Antibody Fv variants against a bacterial lactoylglutathione lyase family enzyme

The target is a bacterial catechol 2,3-dioxygenase-like lactoylglutathione lyase family enzyme.

Target sequence: MEFTQIKETCLYVADIKASRTFYEGILNLPVISEVQGRHVFFRCGSSVLLCFLAEVTRQEQNLPPHYAHGKLHIALEVPQDQYEAVKAQLVHSGVAITHEQSWKGALKSFYFEDPDGHVLEIVPPGIWE

Starting Fv, numbered sequentially along each chain: VH: QVQLVQSGAEVKKPGSSVKVSCKASGGTFSTYIIHWVRQAPGQGLEWMGIIGISSGVAYYNQRFKGRVTITADESTSTAYMELSSLRSEDTAVYYCARRGSDYNPREGFGVWGQGTLVTVSS VL: DIVMTQTPLSLSVTPGQPASISCRSSQSLLLSNGNSLLHWYLQKPGQSPQLLIYEASNRASGVPDRFSGSGSGTDFTLKISRVEAEDVGVYYCMQNFGAPRTFGQGTKLEIK

Here is the predicted structure of the unmutated complex.
Amino acid sequence: MEFTQIKETCLYVADIKASRTFYEGILNLPVISEVQGRHVFFRCGSSVLLCFLAEVTRQEQNLPPHYAHGKLHIALEVPQDQYEAVKAQLVHSGVAITHEQSWKGALKSFYFEDPDGHVLEIVPPGIWE
Amino acid sequence: QVQLVQSGAEVKKPGSSVKVSCKASGGTFSTYIIHWVRQAPGQGLEWMGIIGISSGVAYYNQRFKGRVTITADESTSTAYMELSSLRSEDTAVYYCARRGSDYNPREGFGVWGQGTLVTVSS
Amino acid sequence: DIVMTQTPLSLSVTPGQPASISCRSSQSLLLSNGNSLLHWYLQKPGQSPQLLIYEASNRASGVPDRFSGSGSGTDFTLKISRVEAEDVGVYYCMQNFGAPRTFGQGTKLEIK
């Protein structure tokens, strides 16, 4: 038995329209689906990022319920030679960098927040390899 | 068909502010993401920022930090760009633009407003 | 920011002859799916910019097939196989890989 990837990652948000402005408008993720009052889904490479209204999915009737509250965390990978440029581009677009961490050798990652305060991180390849 | 119609040309004094409107019409898209781009006379194009009309959430090119405010009125499908503390170098045509597709930010700006000339003169 | 560099900045072409415009980015615009987030616009005199080519090589709706885009990563080319009088204007490349979005300086095309 071999799993090849985490295919779906969920975030729970207060306002899916605000999430769309951020993830599509600034992070440049294509929208797969949006349902008013429920969700907005984004393509991220071969995987998908699912933003839900927590109370709607908590009360789900047709699929198993799922929900969360509070600050969640995800990391998005960029090529190493784009790391510093991506950081500068986010800053120049008005996204605040909340922290930058050094890892093995010369590798670094940096953190910022989405509209709901979820903790996002940009990582190069090599940290977990 | 989606159209973007902008407010008319304006003449302003240095130190004042200007507010340009961009009304989206056609289609059914309450989720429009509107970009603002300016072009100084004889110059190239400069991206200023974005807004989601439905969310009212805006993000800015930091070159305009503290001087630009982008807002929206969902009920009229209208975005606004206000530039304050105007200088002579802010003389430009100001465009609003959006993608040709609602769901793919990767298709470029397929729809443009007609442009609004803002002249800043003493 | 991603710097977009166009060459030439000005081009004078005899009607019916080909034209070629280069655009170079300061970093790769290549997506994992093999597409590059590079777009071409034409601004005709007195008009708003109009989209010609998206994702390096795809013609926008209504764009004649004499326009073609090529390139990947950092180096891109717009070609016009046979220049016509209506092709006069300023051509811009734009990257949509990151925010802020940035444009090349423009290439002015004139008929000789």

Every structure and binding effect described here is predicted by computation rather than measured.

Round 1. The predicted binding call for asparagine in place of heavy Ser55 is a loss. This CDR-H2 serine sits against the target's Lys17 and Ala18 and hydrogen bonds to its Thr21. The asparagine variant cannot be placed reliably on the target, so its contacts are unknown. Asparagine is also polar, but its larger amide may not fit where the short hydroxyl does. The starting design remains the baseline.

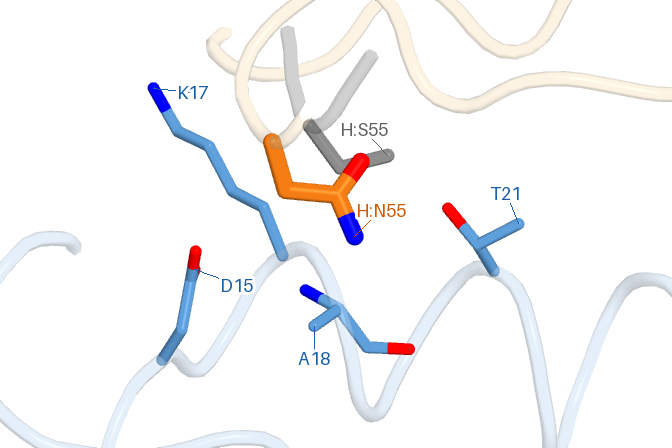
Asparagine in place of heavy Ser55, with the old side chain in gray, the new one in orange, and target Asp15, Lys17, Ala18 and Thr21 in blue. Here and below, any dashes link polar atoms that lie close in one sampled model; only those that persist from model to model count as bonds in the text.

Round 2. Once serine goes in place of heavy Thr31 and proline in place of light Ala99, the modelled interaction is greatly strengthened. In CDR-H1, the serine only grazes target Arg20 and Glu34, as the threonine does. In CDR-L3, the alanine's backbone hydrogen bond to target Ser93 gives way to proline packing on that residue, while light Ile2 loses contact with target Gln89. Proline restricts the backbone and may hold the loop in a suitable shape, but neither change is tested alone, so the gain belongs to the pair. Both enter the baseline.

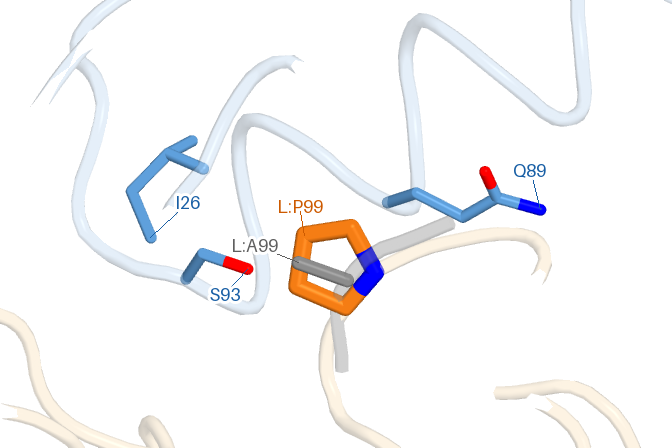
Proline in place of light Ala99, with target Ile26, Gln89 and Ser93.

Round 3. Predicted consequence of isoleucine in place of heavy Tyr59: much weaker binding. The CDR-H2 tyrosine lies across target Thr21, Phe22 and Ile26, a largely nonpolar patch. With isoleucine, no dependable binding arrangement emerges. A reasonable reading is that being hydrophobic is not enough, because a short, branched side chain cannot cover the same surface as the aromatic ring. The tyrosine stays.

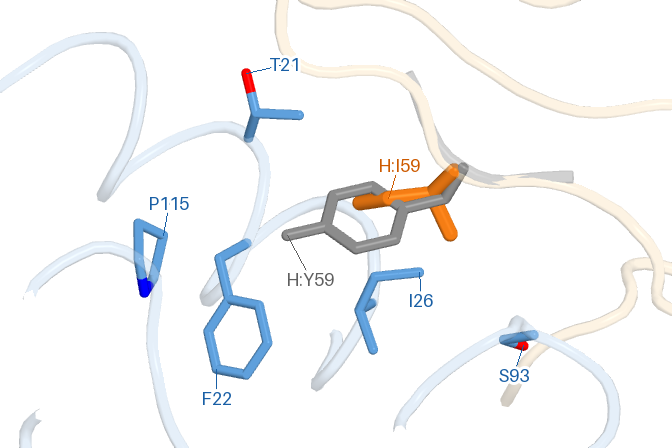
Isoleucine in place of heavy Tyr59, with target Thr21, Phe22, Ile26, Ser93 and Pro115.

Round 4. With serine in place of light Asn96 and alanine in place of light Pro99, the interface is predicted to be less stable. Light Ser96 keeps the backbone hydrogen bond to target Asn28. The alanine trades proline's packing on target Ser93 for the earlier backbone hydrogen bond, and light Asp1 and Ile2 pick up packing on target His92 and Gln89, respectively. These contacts do not explain the decline. It would fit a benefit from proline's rigidity in CDR-L3, although the serine could also be responsible. Neither change is kept.

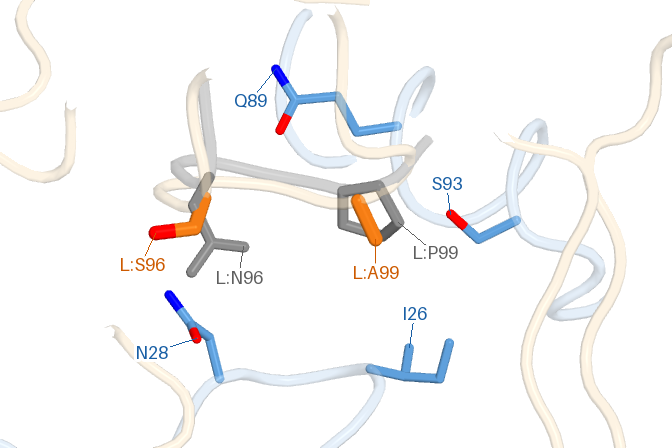
Alanine in place of light Pro99 and serine in place of light Asn96, with target Ile26, Asn28, Gln89 and Ser93.

Round 5. The computed binding call for threonine in place of heavy Ser31, together with asparagine in place of heavy Ser55, is a large loss. In the baseline, heavy Ser31 just brushes target Arg20 and Glu34, whereas heavy Ser55 has its packing and its hydrogen bond to target Thr21. The new complex is too uncertain to inspect. Round 1 makes the asparagine the likelier cause, without ruling out a contribution from the threonine. Both serines stay.

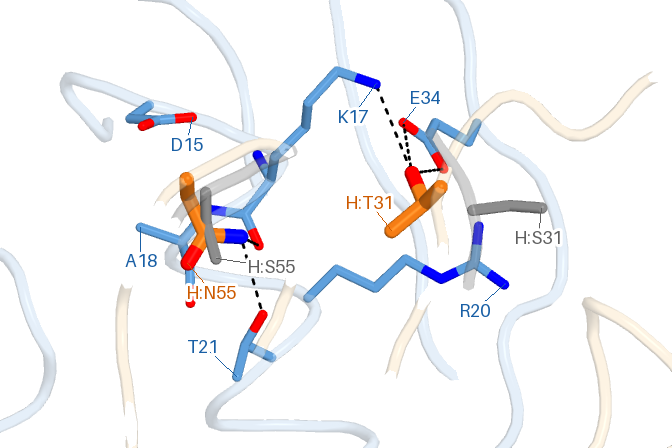
Asparagine in place of heavy Ser55 and threonine in place of heavy Ser31, with target Asp15, Lys17, Ala18, Arg20, Thr21 and Glu34.

Round 6. Once glutamate is put in place of light Asn96, the predicted interaction is severely undermined. The asparagine's contact is a backbone hydrogen bond to target Asn28, and the glutamate variant has no trustworthy bound structure to compare. Serine keeps that bond in round 4, so the bond itself does not require asparagine. Glutamate's extra length or negative charge may instead disturb how CDR-L3 sits. The baseline is unchanged.

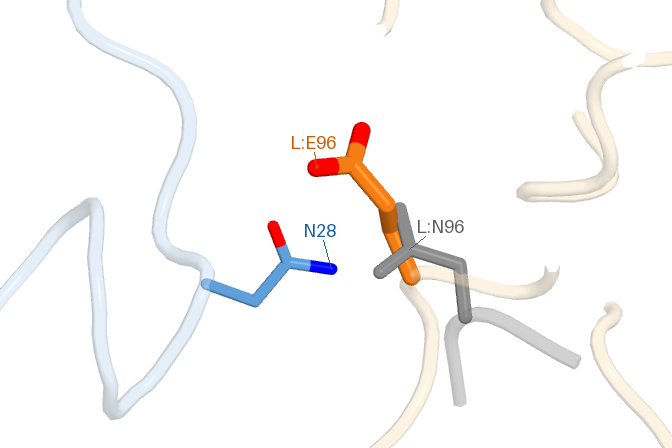
Glutamate in place of light Asn96, with target Asn28.

Round 7. Expected consequence of asparagine in place of heavy Ser55, now alone on the round 2 baseline: much weaker binding. The serine's fit against target Lys17, Ala18 and Thr21 again gives way to an unresolved complex. This change is therefore enough to produce a large loss without the threonine that accompanies it in round 5. It is not carried forward.

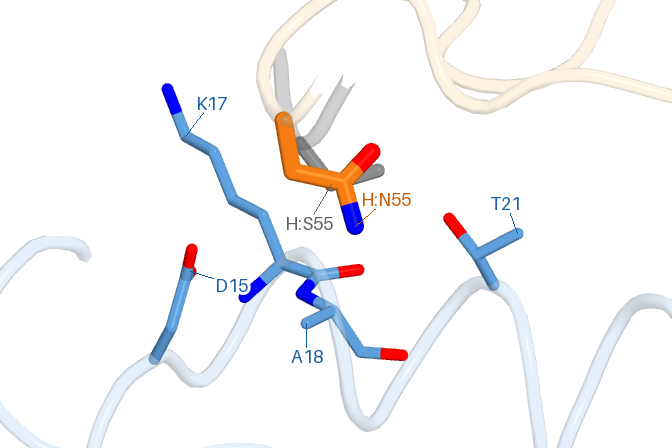
Asparagine in place of heavy Ser55, with target Asp15, Lys17, Ala18 and Thr21.

Round 8. With tyrosine in place of heavy Ser55 and asparagine in place of heavy Arg106, the modelled interface is far less stable. The CDR-H3 arginine hydrogen bonds to the backbone of target Asn28 and rests on target Pro30, so two separate contact sites are altered at once. The variant's position on the target is uncertain. Tyrosine may crowd the serine's site, and asparagine may lack the arginine's reach, but their effects cannot be separated. Both are dropped.

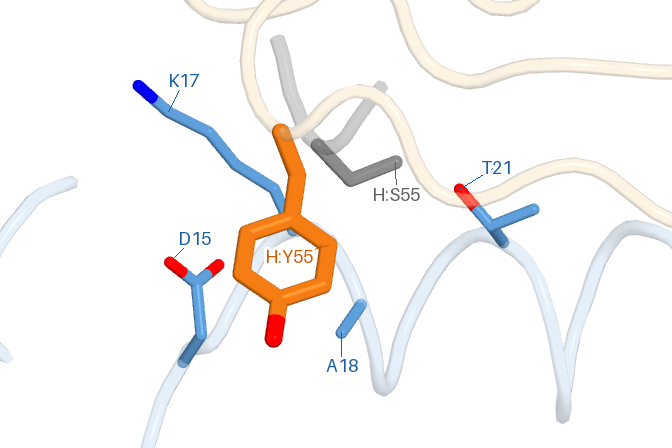
Tyrosine in place of heavy Ser55, with target Asp15, Lys17, Ala18 and Thr21.

Round 9. The predicted binding call for lysine in place of heavy Ser55 is a large loss. The hydroxyl near target Thr21 is replaced by a long, positively charged side chain at a position that touches target Lys17. Crowding and charge repulsion are both plausible, though there is no reliable structure to check them against. Serine remains in the baseline.

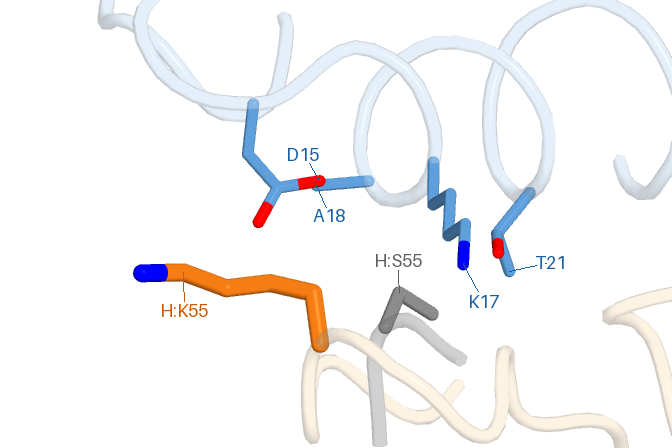
Lysine in place of heavy Ser55, with target Asp15, Lys17, Ala18 and Thr21.

Round 10. Once glycine stands in place of heavy Ser55, the computed interaction is sharply weakened. Here too the complex is poorly defined, but glycine cannot be too bulky. It removes the side chain available for packing and hydrogen bonding, and it may loosen the loop. Taken with asparagine, tyrosine and lysine, this suggests that the site needs both small size and a well-placed hydroxyl. The baseline holds.

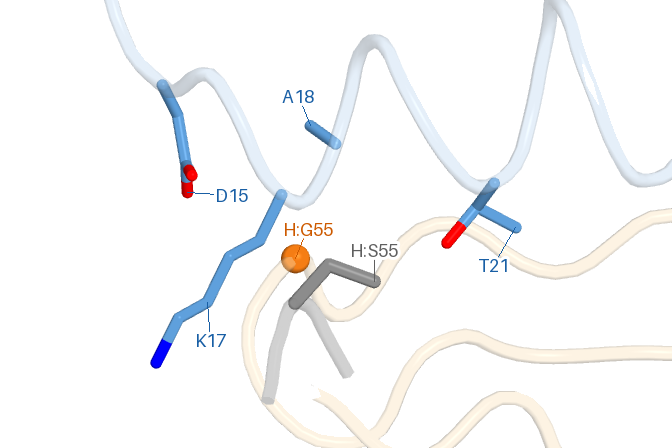
Glycine in place of heavy Ser55, with target Asp15, Lys17, Ala18 and Thr21.

Round 11. Predicted consequence of tyrosine in place of heavy Ile33: greatly weakened binding. This CDR-H1 isoleucine leans on target Glu24, and the tyrosine variant yields no convincing placement. The space here may suit a compact aliphatic group and leave too little room for a long, rigid ring. Isoleucine is retained.

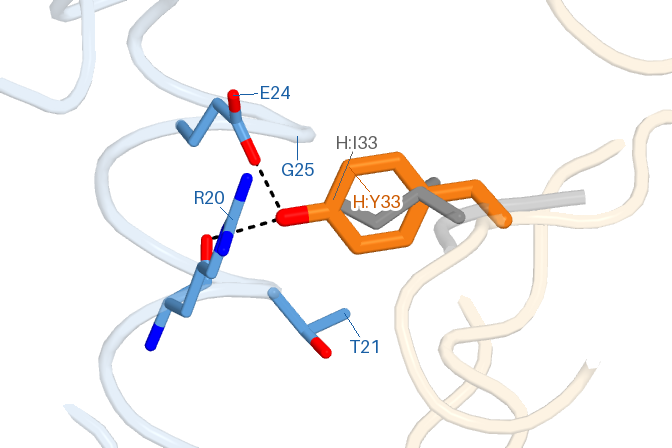
Tyrosine in place of heavy Ile33, with target Arg20, Thr21, Glu24 and Gly25.

Round 12. With proline in place of heavy Arg99, the interface is expected to be more stable. The CDR-H3 arginine forms a salt bridge with target Glu24 but also lies close to the positive charge of target Arg20. Proline makes no consistent contact with the target. Relief of that repulsion, perhaps helped by a stiffer loop, seems to outweigh the lost salt bridge. Heavy Pro99 joins the baseline.

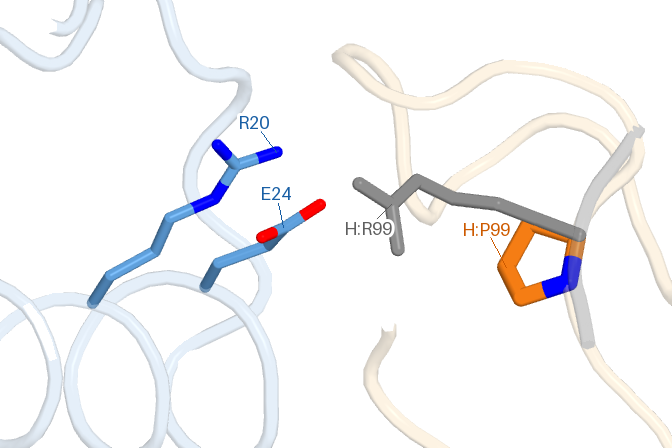
Proline in place of heavy Arg99, with target Arg20 and Glu24.

Round 13. The computed binding call for isoleucine in place of light Leu37 is a gain. The CDR-L1 leucine only skims target Asn28, and the isoleucine has no lasting target contact. The differences appear elsewhere: light Phe97 gains a backbone hydrogen bond to target Asn28, and heavy Ser31 now hydrogen bonds to target Lys17 and packs against target Arg20. Heavy Glu74 loses its salt bridge with that lysine. The effect is probably indirect, with the altered branching adjusting how the loops settle. Light Ile37 is carried forward.

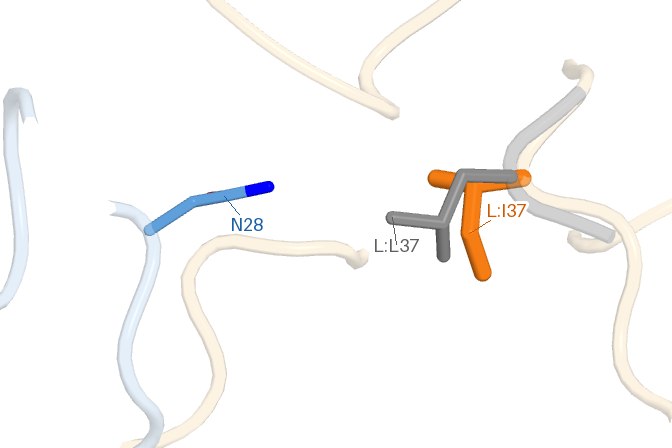
Isoleucine in place of light Leu37, with target Asn28.

Round 14. Once tryptophan is put in place of light Pro99, the predicted interaction stays about as in the baseline. Proline at this stage touches target Ile26 and Ser93. Tryptophan keeps both contacts, reaches target Gln89 and His92, and hydrogen bonds to the histidine's backbone, while the heavy Glu74 salt bridge returns. In exchange, heavy Ser31 loses its hydrogen bond to target Lys17, heavy Ile50 its packing on target Ile26, and heavy Gln62 its backbone pairing with target His92. The gains and losses appear to cancel, and proline stays.

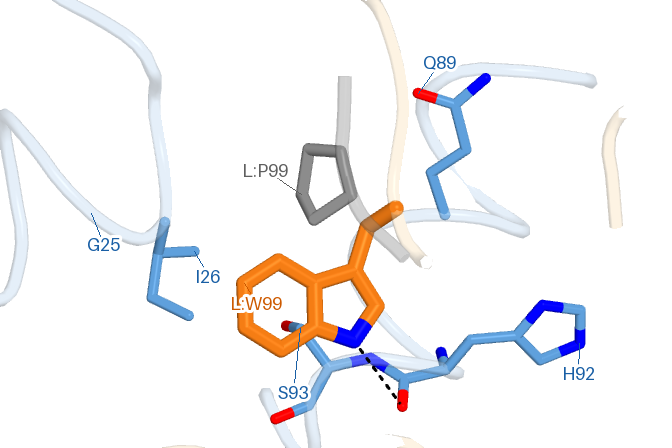
Tryptophan in place of light Pro99, with target Gly25, Ile26, Gln89, His92 and Ser93.

Round 15. Modelled consequence of aspartate in place of heavy Ser31 and tryptophan in place of heavy Val57: much weaker binding. Aspartate touches target Lys17 without forming a salt bridge, and gives up the serine's hydrogen bond there and its packing on target Arg20. In CDR-H2, tryptophan extends the valine's contact with target Thr21 to target Ala18 and Pro115. The lost serine contacts, strain from the large ring, or both could account for the result. Neither change is kept.

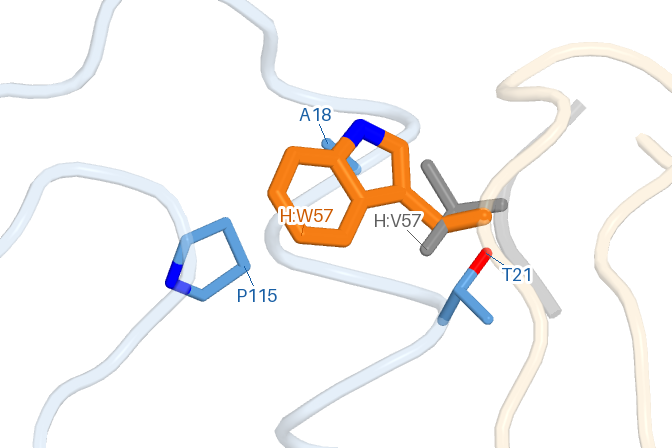
Tryptophan in place of heavy Val57, with target Ala18, Thr21 and Pro115.

The best-ranked design is the round 13 baseline, which is predicted to bind far better than the start and has a confidently modelled interface. It carries heavy Ser31, heavy Pro99, light Ile37 and light Pro99.

Final Fv: VH: QVQLVQSGAEVKKPGSSVKVSCKASGGTFSSYIIHWVRQAPGQGLEWMGIIGISSGVAYYNQRFKGRVTITADESTSTAYMELSSLRSEDTAVYYCARPGSDYNPREGFGVWGQGTLVTVSS VL: DIVMTQTPLSLSVTPGQPASISCRSSQSLLLSNGNSILHWYLQKPGQSPQLLIYEASNRASGVPDRFSGSGSGTDFTLKISRVEAEDVGVYYCMQNFGPPRTFGQGTKLEIK

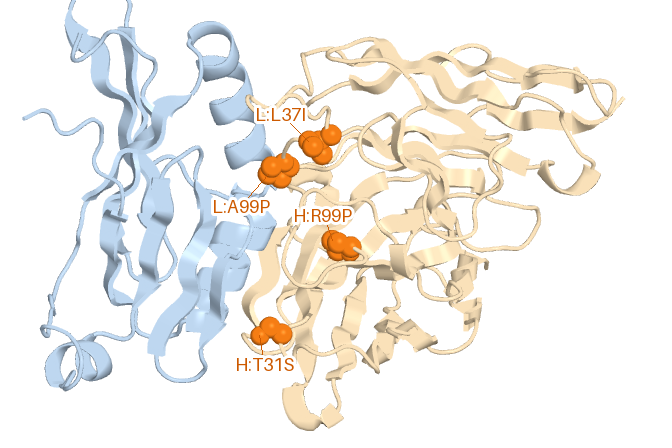
The whole final complex, with the target in pale blue, the Fv in pale orange, and side chains that differ from the start as orange spheres.

The predictions favor a close fit along the target helix from Lys17 to Ile26. That means a small hydroxyl at heavy Ser55, an aromatic ring at heavy Tyr59 and a compact hydrophobic side chain at heavy Ile33. Heavy Ser31 and Val57 also touch this helix, though they are tested only in paired changes. Next to it, heavy Tyr103, Pro105 and Arg106 cover target Asn28 to Val31, and neutral light Asn96 is preferred beside target Asn28. Heavy Gln62 and light Pro99 and Pro100 meet the patch around target His92 and Ser93, where tryptophan in place of light Pro99 brings no net benefit. Away from direct contact, the predictions prefer uncharged, rigid heavy Pro99 and beta-branched light Ile37.

They disfavor enlarging or removing the heavy Ser55 side chain, trading the heavy Tyr59 ring for isoleucine, and putting tyrosine at heavy position 33 or glutamate at light position 96. They also argue against arginine at heavy position 99, where a salt bridge comes with a like charge close to target Arg20.